# Design review: a nanobody against a PemK/MazF family toxin

## The starting design

The starting design was a nanobody (VHH) modelled against a type II toxin-antitoxin system PemK/MazF family toxin from a Thorarchaeota archaeon. Every structure and outcome here came from computation, not from an assay.

Target sequence: MKHIQVRIRDIVYFDLGETRGHETNKTRPCLVTAIPSEAPHGKGPAGMVVVLPLTSSQHNFWTEVRVRKKGKMKNDSFVLCHQIRALDSSRAERRIAEIGSREMKRVKQVLRIMLGI

Starting binder sequence: QVQLQESGGGLVQAGGSLRLSCAASGRTDSIYITGWFRQAPGKEREFVAAINWIADNTYDADSVKGRFAISRDNAKNTVYLQMNSLKPEDTAVYYCAAVRPGGKVDKPSDYDYWGQGTQVTVSS

Modelled complex:
């Protein structure tokens, strides 16, 4: 897959890639939360994105944020704020949606509380 | 520091409806989750529904899905439980509870503040 451009608030399928034993590689929808090289007034490392995985299953954790079905999403989904991770941007495979500003505000609020900042 | 006051319980015939209210007072800016639990005689307290004020999510127990709806009124610091299509097995004391974040919304042990409870009795 060629390197695709992604933006903050995009929902993008990422190859999470890692296998252990009999596990298969996983491609999952993730919300792009930050792009360090695009920080204002300075730049973080290139080629990195910070993402939050999505799931269609509600697991009753307070750190889940609902996102309504839109774009190419198949279902309403839940952003798993407690599974924040950094990925190489080359793992991005396919952009499927962009979440709304209100949904992103809720995600940021949960992250702030969860991270104690 | 947070006080919770339930209201709206009572006696209702099967198939009927009730709306419970949970009004919060005190340091309400520290509440992130409000939930409803119920306890029938001789049974453990069970999860009914909850709302996350931060993420604006709602959660329902399978036993009430499609029949009960939780909602909120931000201006009044009040959470509502609309109960429709009531059955005799819904008879219980209903408790409102609130918590700062920690763990799962369906666990009574994760809640810090509790109301006194309101009786709901569903007759056949």
């Amino acid at each position: 897959m060629k390197h695709i451009q992604v933006r903050i608030r995009d929902i993008v399928y990422f190859d999470l890639g890692e296998t252990r034993g009999h596990e298969t590689n996983k491609t999952r929808p993730c919300l792009v939360t930050a792009i360090p090289s695009e920080a204002p007034h300075g730049k973080g490392p290139a080629g990195m994105v910070v993402v939050l995985p999505l799931t269609s299953s509600q697991h009753n954790f307070w750190t889940e944020v609902r996102v309504r079905k839109k774009g190419k999403m198949k279902n309403d989904s839940f952003v798993l704020c407690h599974q924040i991770r950094a990925l190489d941007s080359s793992r991005a495979e396919r952009r499927i949606a962009e979440i709304g500003s209100r949904e992103m505000k809720r995600v940021k609020q949960v992250l702030r509380i969860m991270l104690g900042i | 520091q947070v006080q919770l006051q339930e209201s709206g319980g009572g006696l209702v015939q099967a198939g009927g409806s009730l709306r419970l209210s949970c009004a919060a007072s005190g340091r309400t800016d520290s509440i992130y989750i409000t939930g409803w639990f119920r306890q029938a005689p001789g049974k453990e307290r069970e999860f009914v529904a909850a709302i996350n004020w931060i993420a604006d999510n709602t959660y329902d127990a399978d036993s009430v899905k499609g029949r009960f709806a939780i909602s909120r009124d931000n201006a009044k610091n009040t959470v509502y439980l609309q109960m429709n299509s009531l059955k005799p097995e819904d008879t219980a004391v209903y408790y409102c509870a609130a918590v700062r974040p920690g763990g799962k919304v369906d666990k009574p042990s994760d809640y810090d503040y509790w109301g006194q409870g309101t009786q709901v009795t569903v007759s056949s």

Residues are numbered sequentially along each chain, not by an antibody scheme. The binder's CDR3 lay along the target loop running from Q58 to W62. CDR2 reached that loop, the strand from E64 to R66, and a helix bearing R106, Q109, V110 and I113. CDR1 touched the target's W62 and I113.

Each variant was made from, and compared with, the parent sequence, meaning the best design up to that point.

## CDR2 across the loop, strand and helix

The first replacement was Y59A, at a binder tyrosine that rested against the target's Q58 and N60. Predicted affinity for the target worsened, and the parent sequence was kept. The variant could not be placed on the target with confidence. Alanine removed the whole ring, which had probably given the polar loop a broad surface to lie on.

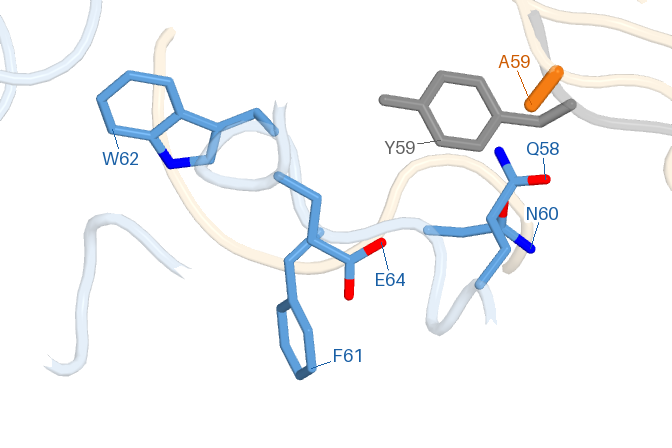
Y59A near target Q58, N60, F61, W62 and E64, with the old side chain gray, the new one orange and target residues blue. In every panel, a dashed line is a polar contact in that particular model; the text counts only contacts that most of the models share.

I54E changed a binder isoleucine that sat against Q109, V110 and I113 on the target helix. The binder with I54E was predicted to underperform the parent sequence and was dropped. No reliable bound structure emerged. A carboxylate is costly to strip of water, and this largely nonpolar patch probably offered little in return.

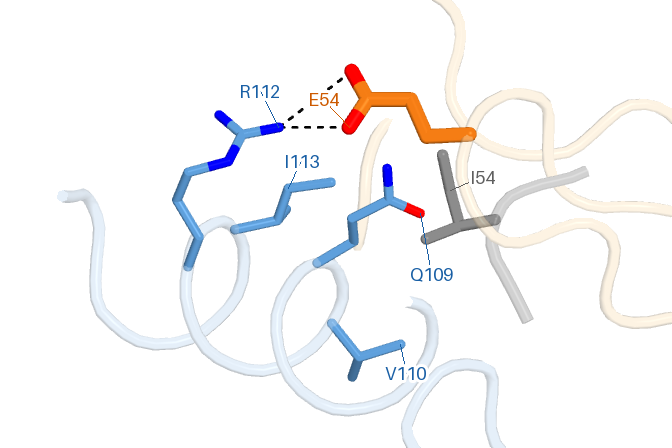
I54E beside target Q109, V110, R112 and I113.

N57M replaced a binder asparagine that hydrogen-bonded to the target backbone at E64 and R66. The computed result for binding was a gain over the parent sequence, and the replacement was carried forward. Methionine gave up those bonds and lay against the target's Q58, R66 and F78. Its long, flexible side chain could cover the aromatic ring and the aliphatic parts of the other residues, which apparently outweighed the lost polar contacts.

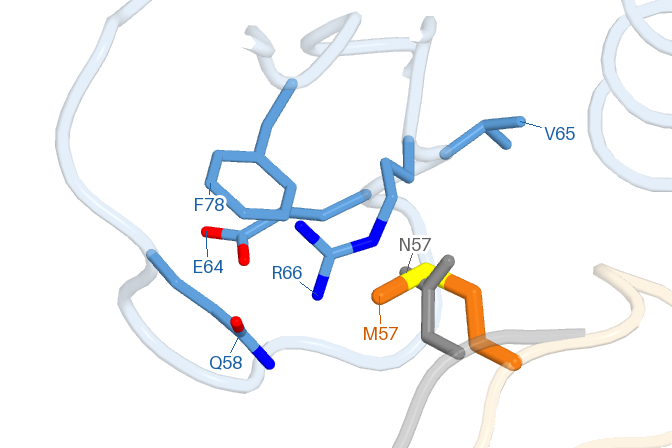
N57M among target Q58, E64, V65, R66 and F78.

Y59Q returned to the binder tyrosine, which now rested on the target's N60. Calculations indicated that it strongly disfavored complex formation, so the tyrosine stayed. The binder's position on the target became uncertain. Glutamine could form hydrogen bonds yet served as no substitute, suggesting that the ring's size and flat shape mattered.

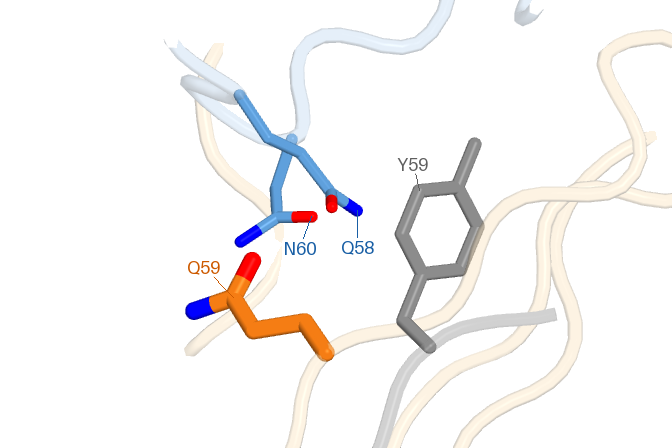
Y59Q beside target Q58 and N60.

I54V trimmed a methyl group from the binder residue facing the target's Q109, V110 and I113. Predicted affinity improved, and this variant became the parent sequence. Valine kept the same partners, so the contacts did not explain the gain. A smaller branched side chain may have fitted the helix more comfortably while remaining nonpolar, unlike glutamate.

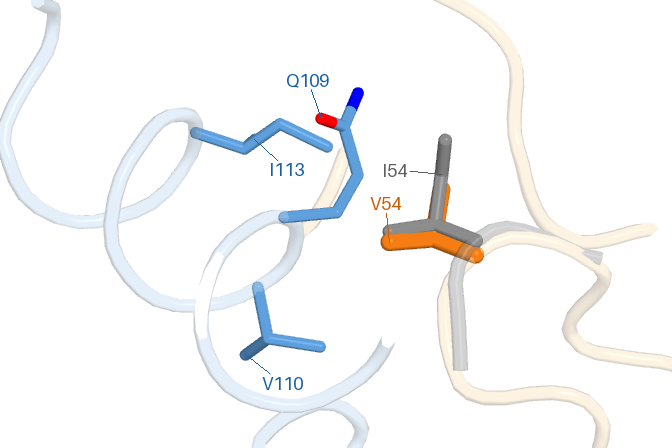
I54V against target Q109, V110 and I113.

## CDR3 and CDR1 around F61, W62 and I113

K104R exchanged a CDR3 lysine that lay along the target's N60 and F61. The binder with K104R was expected to match the parent sequence and was not adopted. Arginine stayed against F61 but no longer against N60. Both side chains are long and cationic, and either could plausibly lie across an aromatic ring.

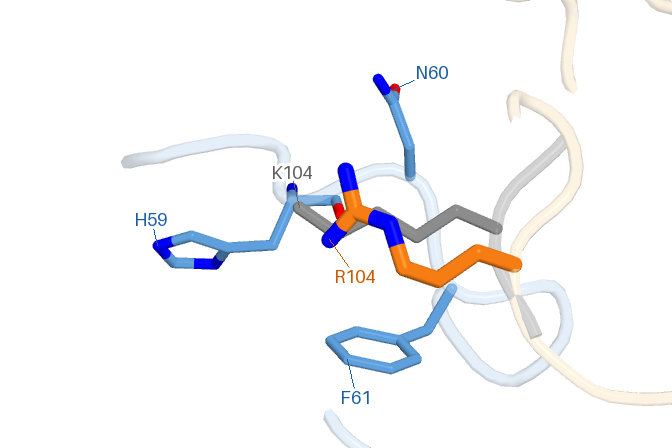
K104R near target H59, N60 and F61.

P101A replaced a CDR3 proline that touched the target's W62 and I113. Modelled binding showed a gain over the parent sequence, and the alanine was retained. It contacted W62 but no longer reached I113. Contacts alone did not account for this, though removing the proline's backbone constraint may have let CDR3 settle better.

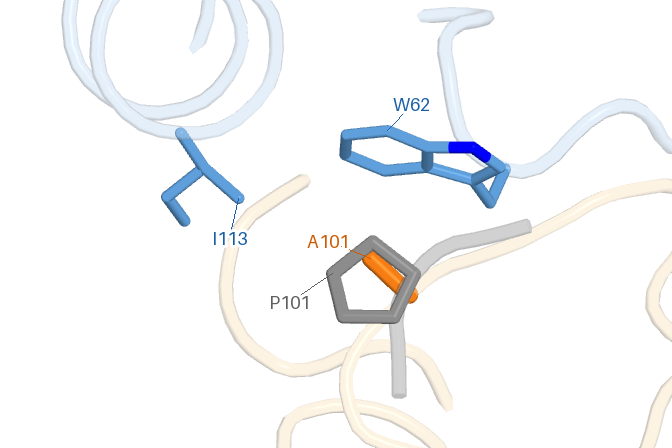
P101A with target W62 and I113.

K107R altered a CDR3 lysine that had no persistent contact with the target. By calculation it was neutral toward complex formation, and the parent sequence stood. Arginine found no steady partner either, as might be expected of a charge-preserving exchange outside the contact surface.

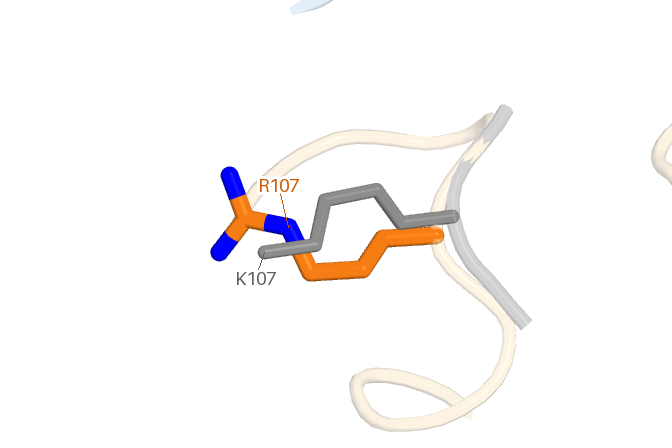
K107R, with no target residue close enough to draw.

Y32N replaced the CDR1 tyrosine that leaned on the target's I113. Predicted affinity was maintained, and the variant was not taken forward. Asparagine only grazed I113, suggesting that the tyrosine's contact had contributed little.

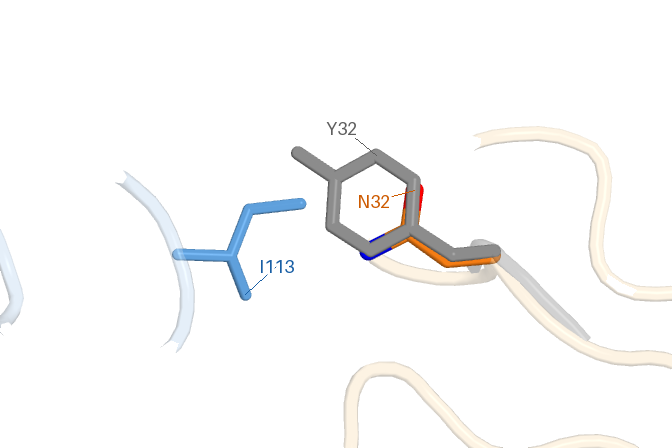
Y32N next to target I113.

## The surfaces around W62 and N60

A55E changed a CDR2 alanine that lightly brushed the target's W62, E64, V65, R106 and V110. The binder with A55E was predicted to underperform the parent sequence by a wide margin and was discarded. It yielded no dependable complex. The alanine's many near neighbors suggested a confined space, where glutamate would crowd the target and bring negative charge toward E64, despite the nearby R106.

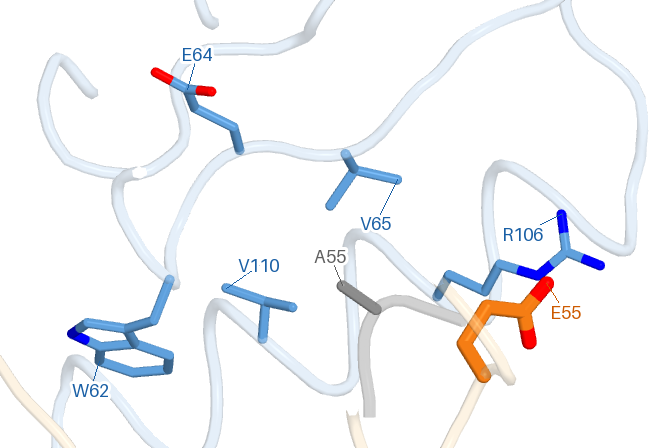
A55E, laid onto the earlier design's pose, among target W62, E64, V65, R106 and V110.

The next variant combined Y32N, Y59S and D106S. In the binder, Y32 touched the target's I113, Y59 rested on its N60, and D106 both lay against and hydrogen-bonded to N60. The computed result for binding was a large loss relative to the parent sequence, and none of the replacements was kept. The bound arrangement was uncertain. Y32N alone had been neutral, so suspicion fell on changing both N60 partners, but their separate effects could not be resolved.

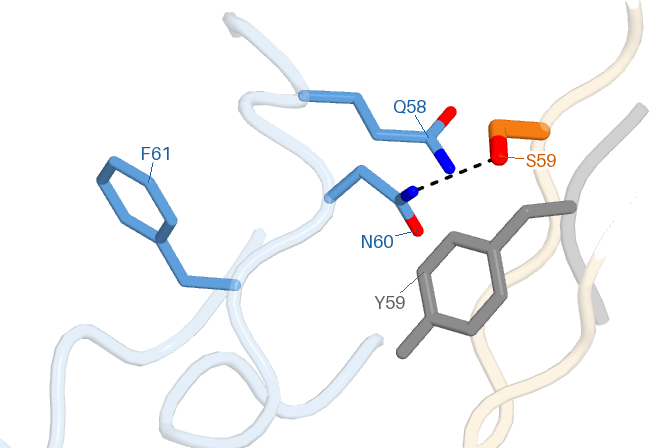
Y59S near target Q58, N60 and F61.

G102L added a side chain to a CDR3 glycine that just reached the target's W62. Calculations indicated that it disfavored complex formation, and it was set aside. Leucine still only skimmed W62. Binder M57 gained contact with target V65, but binder K104 lost its hydrogen bond to the target's H59 backbone, and both K104 and binder D106 stopped packing against N60. The branched, nonpolar side chain may have shifted CDR3 without adding useful contact of its own.

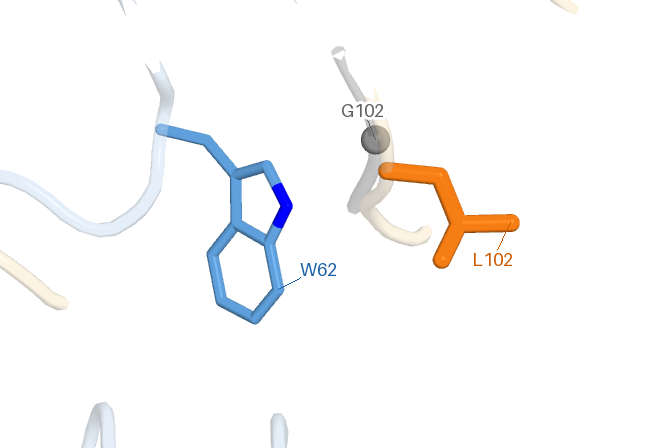
G102L beside target W62.

I33T replaced a CDR1 isoleucine that pressed on the target's W62. Predicted affinity worsened, so the isoleucine remained. Threonine made no lasting target contact. Binder Y59 picked up target Q58, while binder K104 lost its packing on N60. The smaller, more polar residue was probably a poorer neighbor for the tryptophan ring.

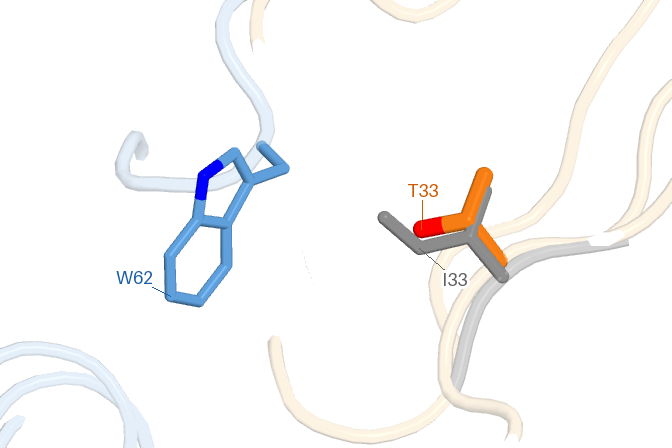
I33T beside target W62.

## The helix salt bridge and the CDR3 backbone

D56E, G102N and K104R were introduced together. Binder D56 lay against the target's R106 in a salt bridge, G102 grazed W62, and K104 hydrogen-bonded to the H59 backbone while touching N60 and F61. This binder was predicted to outbind the parent sequence, and all three replacements were carried forward.

E56 preserved the salt bridge and packing, N102 still only brushed W62, and R104 lay on N60 and F61 without the H59 bond. Binder M57 traded target R66 for V65. No single replacement could be credited, and K104R alone had been neutral in an earlier parent. The result did show that position 102 could accept something other than glycine in this combination.

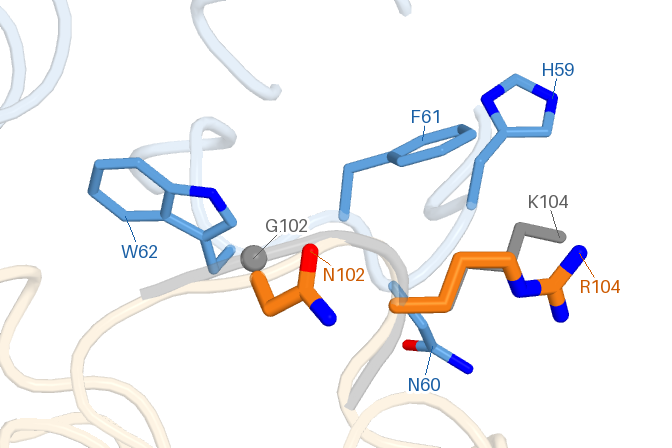
K104R and G102N near target H59, N60, F61 and W62.

G103P replaced a CDR3 glycine whose backbone hydrogen-bonded to that of the target's W62. Modelled binding showed a large loss relative to the parent sequence, and the glycine was kept. Proline lost the bond and made only glancing contact with N60, F61 and W62, while binder R104 and D106 lost their packing on N60. Binder M57 gained target Q58 and R66, and the backbone of binder T58 bonded to Q58, evidently without compensating. Proline lacks a backbone NH and restricts the chain, and either property could have disrupted the pairing.

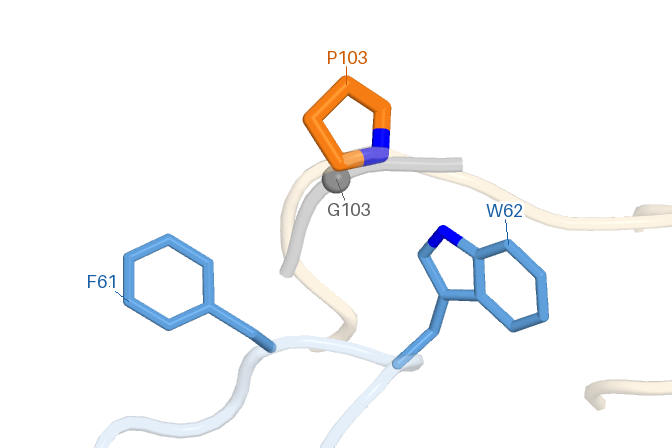
G103P next to target F61 and W62.

Y32F, Y59R and G103F changed the binder residues that, respectively, touched the target's I113, rested on N60 and paired with the W62 backbone. Calculations indicated that the combination strongly disfavored complex formation, and it was rejected. No trustworthy placement was obtained. Losing the ring at 59 and adding bulk at 103 were both plausible causes, given earlier variants, but neither was isolated here.

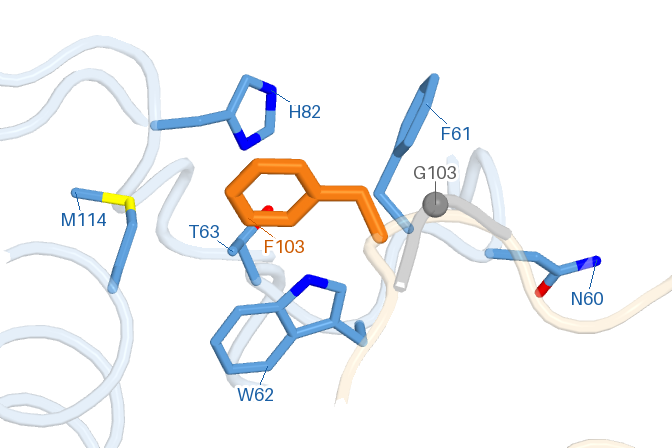
G103F, laid onto the earlier design's pose, among target N60, F61, W62, T63, H82 and M114.

## The rim of the interface

S30I, W53F and D110N changed a binder residue in each CDR, none of them in steady contact with the target. Predicted affinity improved, and all three were adopted. The new residues made no steady contact either. Binder M57 regained the target's Q58 and R66, while binder I33 lost W62 and binder D106 lost its packing on N60 but kept the hydrogen bond. These shifts did not clearly explain the gain, which may have been indirect and could not be assigned to any one replacement.

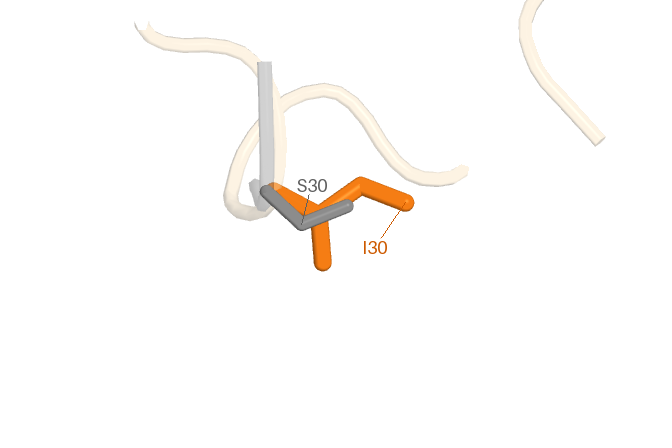
S30I, with no target residue close enough to draw.

## The resulting complex

That last variant was the best design overall. It carried S30I, W53F, I54V, D56E, N57M, P101A, G102N, K104R and D110N. Its interface was modelled with confidence, and it was predicted to bind far better than the starting design.

Final binder sequence: QVQLQESGGGLVQAGGSLRLSCAASGRTDIIYITGWFRQAPGKEREFVAAINFVAEMTYDADSVKGRFAISRDNAKNTVYLQMNSLKPEDTAVYYCAAVRANGRVDKPSNYDYWGQGTQVTVSS

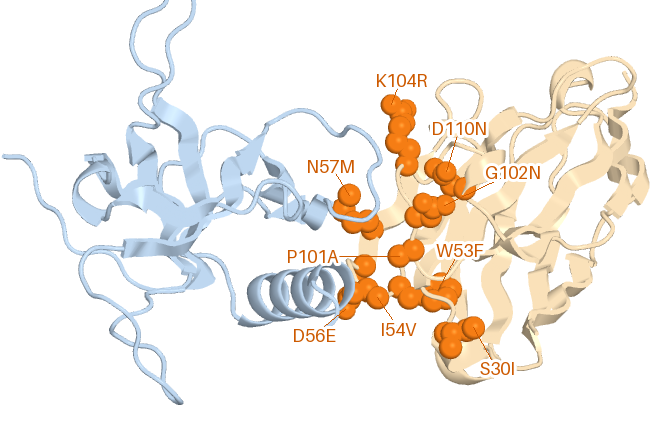
The whole final complex, with the target pale blue, the binder pale orange and side chains that differ from the start as orange spheres.

## What the predictions favored at this site

Along the target's N60 to W62 loop, the predictions favored close backbone pairing. Binder G103 bonded to the W62 backbone and V105 to that of N60, supported by hydrogen bonds from binder N52 to W62 and from D106 to N60. Tyrosine was preferred at binder position 59, alanine over proline at 101, and isoleucine over threonine at 33, although the I33 contact was absent from the final model. Lysine or arginine served at 104, against target F61.

On the target helix, the predictions favored a compact nonpolar residue at binder position 54, with valine the best tried, and a small one at 55. An acidic residue at 56 paired with target R106 in both the starting and final designs. Near target R66 and F78, methionine at binder position 57 was preferred to asparagine. Binder positions 32 and 107 tolerated the single replacements tried.

The changes to avoid, on these predictions, were removing the tyrosine at binder position 59, placing glutamate at 54 or 55, putting leucine at 102, and replacing the glycine at 103 with proline or, less certainly, a bulky aromatic residue.